Nanobody replacements against a DUF4878 domain-containing protein

A phenylalanine on a loop, next to an aspartate, marks the site on our target, a DUF4878 domain-containing protein from Chitinophaga, of which this sequence may be a single domain. The binder is a nanobody, numbered sequentially along its chain. Every structure and verdict here is computed; none is measured.

Target: MKYLILFCFTLLVTNCDAQTSPVNVVKEYLSAIDSFDYVKAKKLLILNDNNLKSLQNIKKASDSMTPSKRAKYLSNKKVYHFKEEKVSAETAKIIATNNQGDFTVAIVFNLKKVGNKWLINDYTSDI

Starting nanobody: QVQLVETGGGSVQAGDSLTLSCAASERSSDIEIMGWYRQVPGKEREPVAALNVDNGSKNYADSVEGRFTISRDNAKNTMYLRMSSLKPEDTAVYYCAAALGSIVIFFWQYWGQGTQVTVSS

A model of the two together, with the target as the first chain:
Amino acid sequence: MKYLILFCFTLLVTNCDAQTSPVNVVKEYLSAIDSFDYVKAKKLLILNDNNLKSLQNIKKASDSMTPSKRAKYLSNKKVYHFKEEKVSAETAKIIATNNQGDFTVAIVFNLKKVGNKWLINDYTSDI
Amino acid sequence: QVQLVETGGGSVQAGDSLTLSCAASERSSDIEIMGWYRQVPGKEREPVAALNVDNGSKNYADSVEGRFTISRDNAKNTMYLRMSSLKPEDTAVYYCAAALGSIVIFFWQYWGQGTQVTVSS
Repeated sequence: MKYLILFCFTLLVTNCDAQTSPVNVVKEYLSAIDSFDYVKAKKLLILNDNNLKSLQNIKKASDSMTPSKRAKYLSNKKVYHFKEEKVSAETAKIIATNNQGDFTVAIVFNLKKVGNKWLINDYTSDI
Repeated sequence: QVQLVETGGGSVQAGDSLTLSCAASERSSDIEIMGWYRQVPGKEREPVAALNVDNGSKNYADSVEGRFTISRDNAKNTMYLRMSSLKPEDTAVYYCAAALGSIVIFFWQYWGQGTQVTVSS
């Protein structure tokens, strides 16, 4: 009985430590978008109307690319810089910046903790 | 397919003002970013200004900041570039551009054919 309880407690702690951080969720989302992996990207969102519409619009844009534009997009690796603006127990704000050649782009992600998982609630962009 | 049509180009004197217009034809609700570029003969096309149509954020090239204003009329699907205190160095072909989807997958999907602006001293 005593050793069984210790074993189960150790496994539960290890499992809890495997949860992703808010900044890692944003990194995974941007990586999924950049590789046209919308199944993976969708799993990182809170499934509200605005997020689903935004993802659909992103997919429409990528589907409209010619093969040469798609290849050029994939060859131009994006480098994001991340800033944790505010992180609490239940909410987070992460700022991702990227130099898109001609303009500096800032994307503000707001995340909520849902159960033990961080998910993107919304995001907006500044040019 | 969205078509962009620039108007308002012409010849003016240094110190004058000129307003360029860029009308978008259809699928304008899918456009999230619009911008202006210019090209001087013998040089690469360079950015002038950009506008996020959803939240209204704007960005300007250093050479035009304080003199040029980008704006949009949501009802007309038309973007404007008001150019004030024009200099001979502003002489170029001006192009409007539009990006669909999101800034996350940003690229300039559509370009206009360009309009000439000539500023004489």

At the outset, the nanobody's framework residues Tyr37 and Pro47 meet the target's Asp102 and Phe103. Its CDR2 loop follows the end of the target chain, Ser125 to Ile127, while CDR3 reaches between helices and strands. Each mutant is made from, and compared with, the best design so far, called the reference.

1. Would F106Q, in CDR3, tighten or loosen the grip on the target? Result: Tighten it greatly, by prediction. The binder's Phe106 lies against the target's Gln100, whereas glutamine reaches the target's Lys78 and Val105. Other contacts shift too: the binder's Asp30 gains a salt bridge to Lys53, and its Val104 loses a backbone hydrogen bond to Lys78. A smaller, polar side chain may let the loop settle better. This mutant becomes the reference.

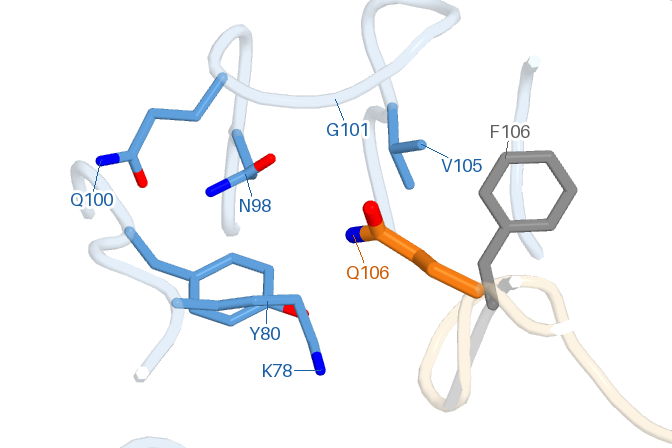
F106Q near the target's Lys78, Gln100 and Val105, with the old side chain gray, the new one orange and target residues blue. Each close-up shows one of several predicted models, with close polar atoms joined by dashes; the description keeps to bonds found in a majority of the models.

2. Claim: the CDR3 mutant V104L binds better than the reference. Agree or disagree? Result: Agree, it is predicted to bind better. Valine touches the target's Leu30, Ile58 and Ile107. Leucine keeps Ile58 and otherwise turns to Ala61, Ser62 and Tyr73, while the binder's neighbouring Ile103 takes up the target's Tyr29 and Leu30. The longer side chain probably lets these two residues share the hydrophobic surface more effectively. We keep V104L.

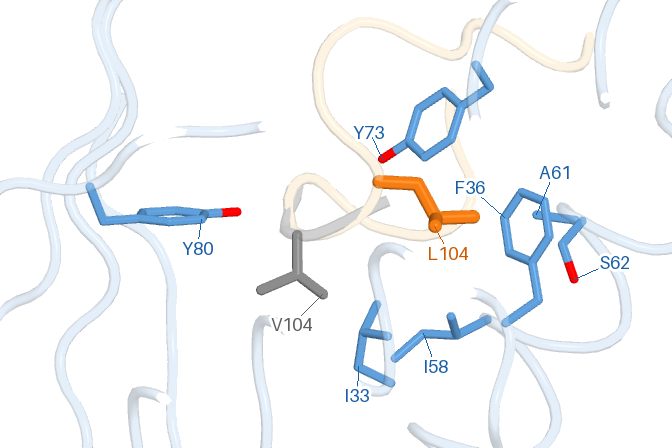
V104L with the target's Ile58, Ala61, Ser62 and Tyr73.

3. Should we prioritize A50T with S57N, both in CDR2? Result: No; predicted binding falls sharply. In the reference, Ala50 nestles against the target's Phe103 and Ile127, and Ser57 rests on Asp126 and hydrogen-bonds to the Ile127 backbone. The mutant yields no trustworthy placement, so there are no new contacts to read. Both replacements add bulk where room may be scarce, but we cannot tell which is responsible. The reference stands.

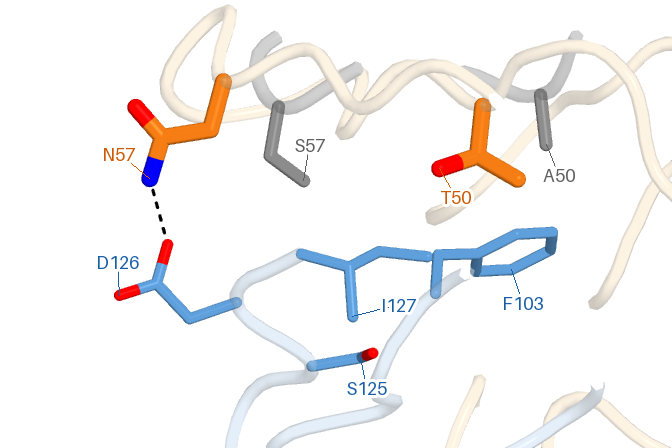
A50T and S57N with the target's Phe103, Asp126 and Ile127.

4. If N52F were adopted in CDR2, would it be worth keeping? Result: No, modelled binding declines. Asn52 hydrogen-bonds to the backbone of the target's Ser125. Phenylalanine spreads over Ser125, Asp126 and Ile127 but cannot make that bond, and the binder's Asn55 loses its own bonds to Thr124 and Ser125. This strand seems to favor polar partners over a covering ring. We keep Asn52.

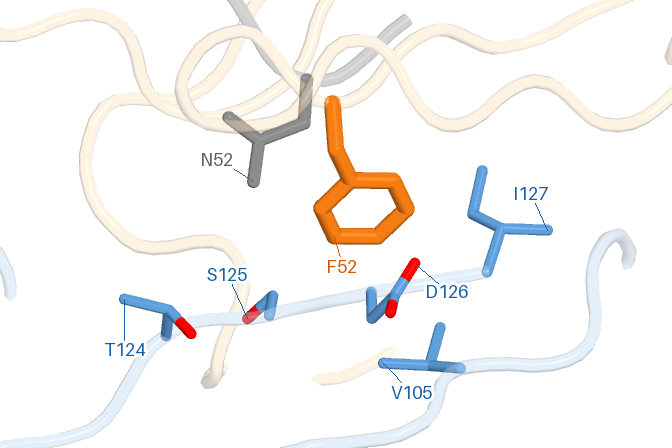
N52F beside the target's Thr124 to Ile127.

5. In brief, what is the expected effect of D54R, also in CDR2? Result: Essentially none is expected. Asp54 has no lasting contact with the target, and arginine only grazes the target's Asn57. Reversing a charge presumably matters little so far out on the rim. The replacement is dropped.

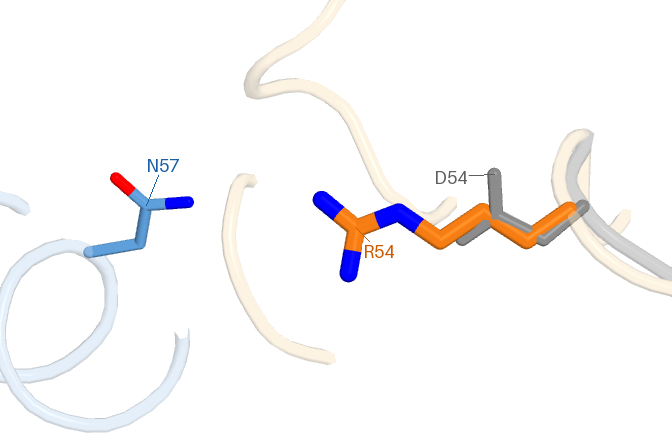
D54R and the target's Asn57.

6. Does I105V, in CDR3, weaken or strengthen the association? Result: Neither, as modelled. Both residues hydrogen-bond through their backbone to the target's Tyr73 and lean on Lys78 and Asn98. A backbone bond needs no particular side chain, and the extra carbon of isoleucine appears dispensable. The binder's Gln109 gains a hydrogen bond to Ser64 without evident benefit. Ile105 stays.

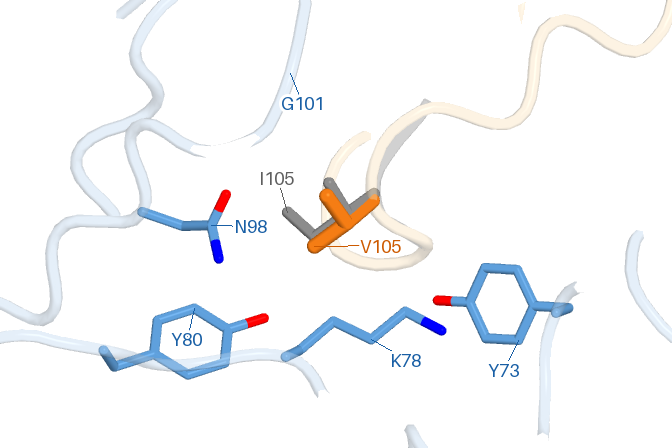
I105V with the target's Tyr73, Lys78 and Asn98.

7. Would D30E in CDR1, together with I105V, tighten or loosen the grip? Result: Likely neither, the prediction says. Glutamate preserves Asp30's salt bridge with the target's Lys60 but gives up its contact with Asn57, and Val105 again matches isoleucine's contacts. Since I105V alone is neutral, either acid seems to serve at position 30. The reference is unchanged.

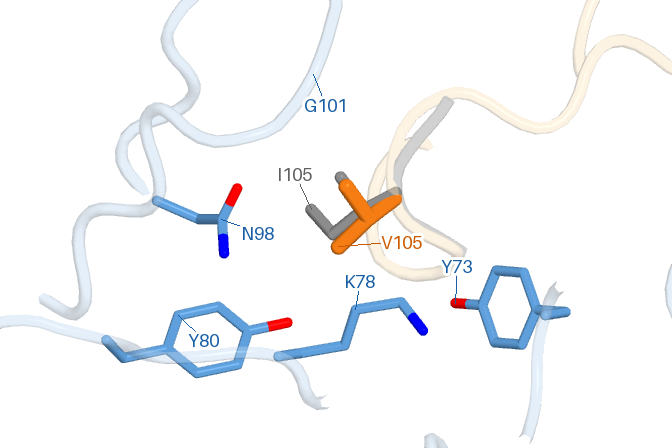
The I105V replacement of this mutant, near the target's Tyr73, Lys78 and Asn98.

8. Claim: the CDR3 mutant Q106N outdoes the reference. Agree or disagree? Result: Agree, computed binding is stronger. In the current reference, Gln106 sits against the target's Gly101 and Asp102 and hydrogen-bonds to the Asp102 backbone. Asparagine does exactly the same, so the contacts do not explain the gain. Perhaps a shorter amide gives up less freedom in making that bond. Q106N is carried forward.

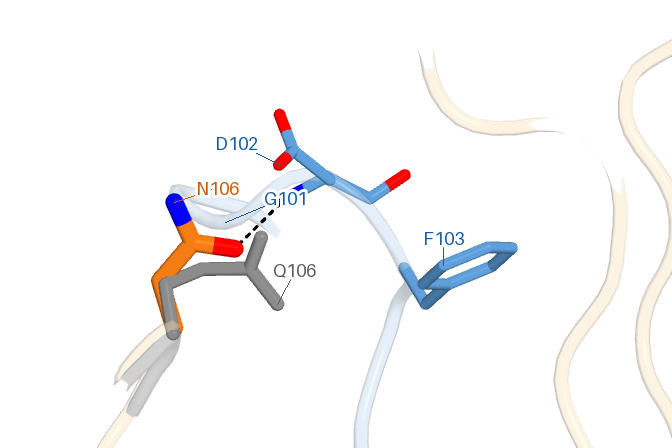
Q106N beside the target's Gly101, Asp102 and Phe103.

9. Does D30H in CDR1, with L104Y in CDR3, deserve priority? Result: No; predicted binding drops. Asp30 here forms salt bridges with the target's Lys53 and Lys60, which histidine trades for a backbone hydrogen bond to Asn57. Tyr104 retains most of leucine's partners, loses Ser62, reaches Met65 and hydrogen-bonds to the target's Tyr38. Meanwhile the binder's Ile105 loses its hold on Tyr73 and Lys78. The lost charge, a loop displaced by the ring, or both could be the cause. Neither replacement is kept.

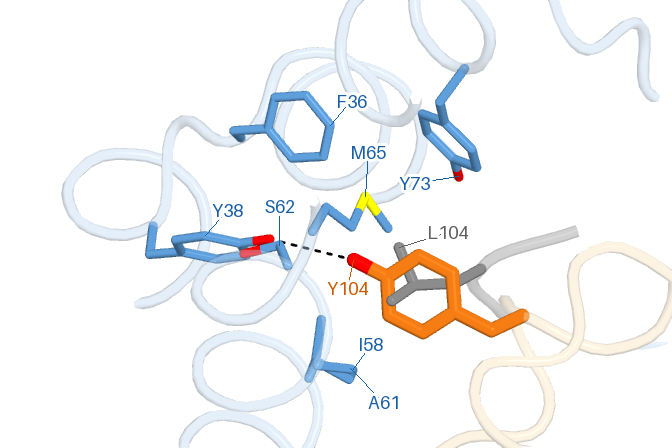
L104Y with the target's Tyr38, Ile58, Ala61, Met65 and Tyr73.

10. Would S29N, in CDR1, be worth keeping for binding? Result: Not especially; computed binding hardly moves. Neither serine nor asparagine holds a consistent contact with the target, so this exchange of small polar residues probably goes unnoticed by the interface. Ser29 remains.

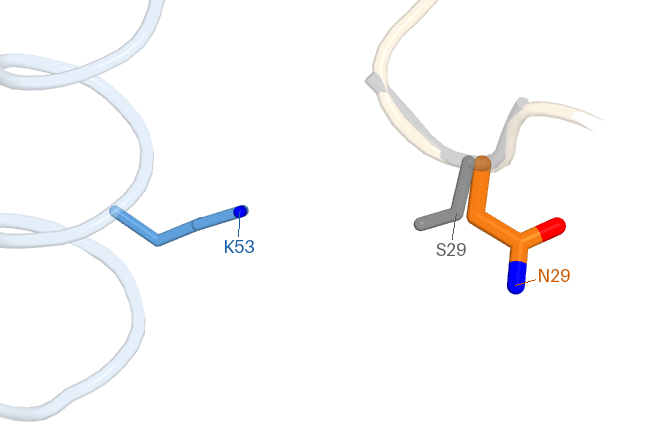
S29N and the target's Lys53.

11. What effect should we expect from L100E with G101T, both in CDR3? Result: They are expected to enhance binding. Leu100 touches the target's Asn57, Lys60 and Ala61; glutamate lets go of Ala61 but adds a salt bridge to Lys60. Gly101 has no stable partner, whereas threonine meets the target's Ile58. The binder's Ile33 slips off Ile127. Charge pairing and added packing are both plausible gains, and this mutant cannot separate them. It becomes the reference.

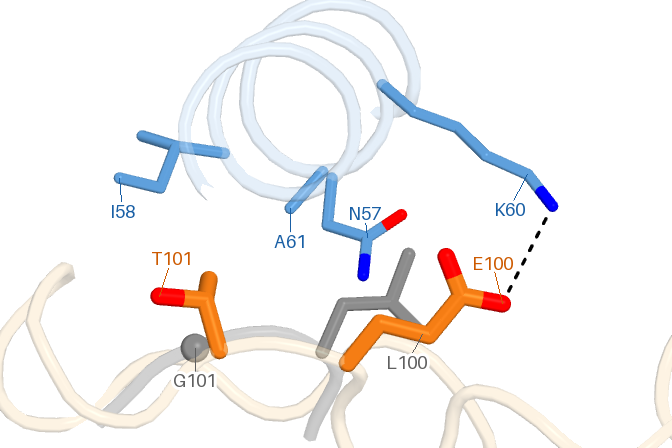
L100E and G101T along the target's Asn57, Ile58, Lys60 and Ala61.

12. Does I103W, in CDR3, weaken or strengthen the association? Result: It weakens it in the model. The binder's Ile103 fits among the target's Tyr29, Leu30, Ile33, Ile58, Ile107 and Tyr123. Tryptophan keeps most of these, exchanging the target's Ile33 for Phe109, and the binder's Asn55 loses its hydrogen bond to Thr124. The pocket is hydrophobic, but a broad, rigid ring may be the wrong shape for it. Ile103 is retained.

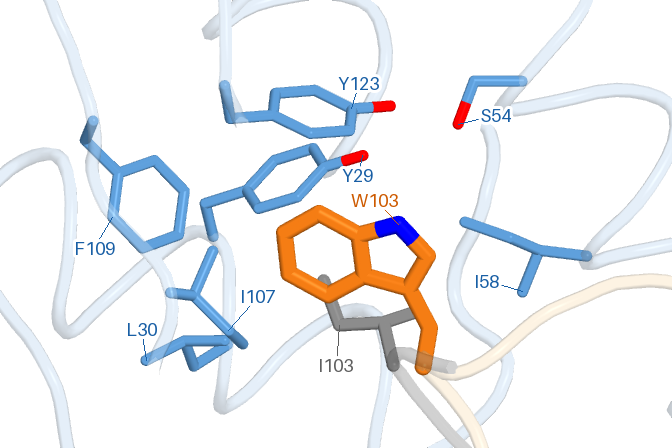
I103W among the target's Tyr29, Leu30, Ile58, Ile107, Phe109 and Tyr123.

13. Would L51Y, in CDR2, tighten or loosen the grip? Result: Probably neither, by prediction. Leucine and tyrosine alike only brush the target's Ile127, which gains contact with the binder's Ile33 and loses it with Ala50. The larger ring apparently finds nothing more to hold. We stay with Leu51.

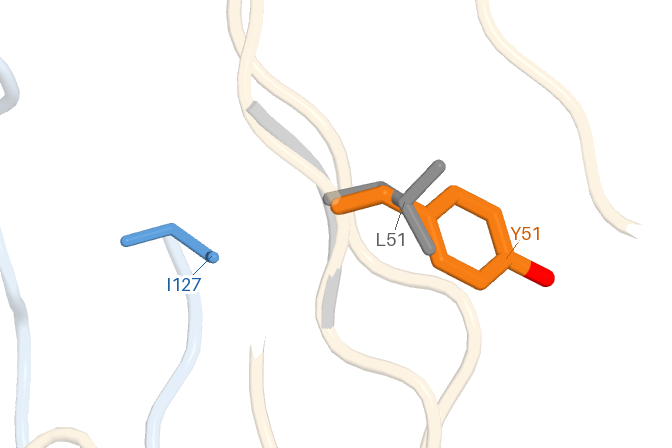
L51Y and the target's Ile127.

14. Claim: the CDR2 mutant K58F is a better binder than the reference. Agree or disagree? Result: Disagree; predicted binding is about equal. Lysine scarcely reaches the target's Ile127, and phenylalanine gets no further. Ile127 again swaps the binder's Ala50 for its Ile33, and the binder's Asn59 leaves Phe103. Hydrophobicity seems to buy nothing at such a marginal position, and Lys58 stays.

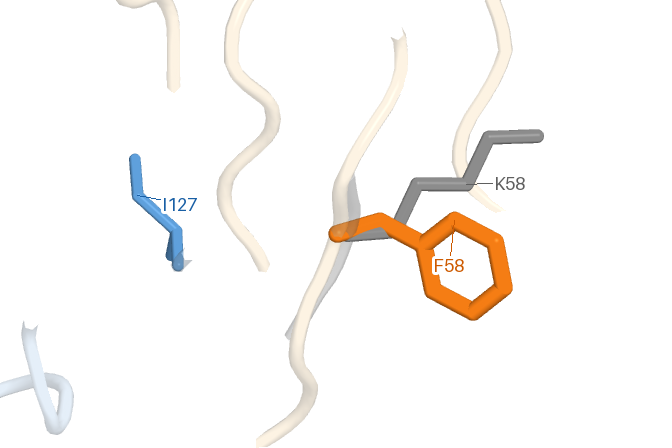
K58F and the target's Ile127.

15. Should we prioritize E100S, in CDR3? Result: There is no particular reason to; modelled binding is about the same. Serine gives up glutamate's contact and salt bridge with the target's Lys60, but stays against Asn57 and hydrogen-bonds to its backbone. The salt bridge therefore looks replaceable, which cautions against crediting it alone for the gain in mutant 11. Glu100 is kept.

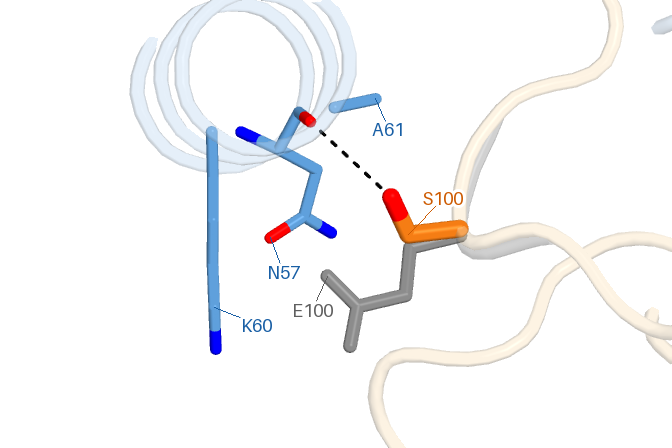
E100S with the target's Asn57, Lys60 and Ala61.

The best design overall is mutant 11, carrying L100E, G101T, V104L and F106N, the last reached by way of glutamine. It is predicted to bind far better than the starting nanobody, and its interface is modelled with confidence.

Final nanobody: QVQLVETGGGSVQAGDSLTLSCAASERSSDIEIMGWYRQVPGKEREPVAALNVDNGSKNYADSVEGRFTISRDNAKNTMYLRMSSLKPEDTAVYYCAAAETSILINFWQYWGQGTQVTVSS

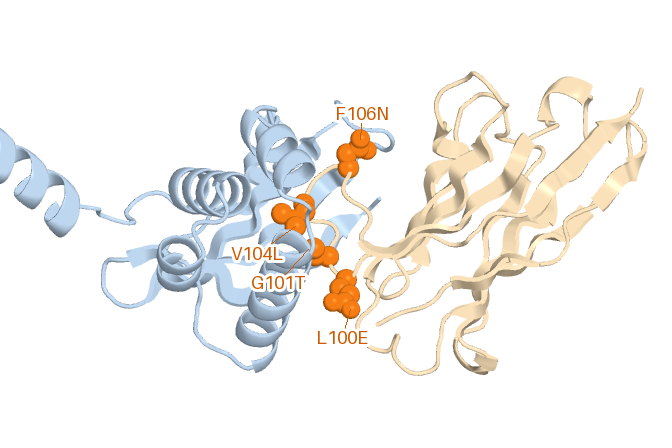
The whole final complex, with the target pale blue, the binder pale orange and side chains that differ from the start as orange spheres.

So what does this target want? The predictions favor a CDR3 with a mid-sized aliphatic core: isoleucine at binder position 103 for the pocket around the target's Leu30 and Tyr123, leucine at 104 against Ile58 and Tyr73, and isoleucine or valine at 105, its backbone bonded to Tyr73. At 106 they favor a small amide, best asparagine, facing the Asp102 backbone. Thr101 does well with either glutamate or serine at 100, and an acid at 30 complements the target's Lys53 or Lys60.

In CDR2 they favor keeping Ala50 small and retaining polar Asn52, Asn55 and Ser57 along the target's last residues, while framework Tyr37 and Pro47 cover its Asp102 and Phe103. The replacements tried at binder positions 29, 51, 54 and 58 make little predicted difference. The predictions argue against aromatic rings at 52, 103 and 106, and against two combinations whose members remain untested singly: A50T with S57N, and D30H with L104Y.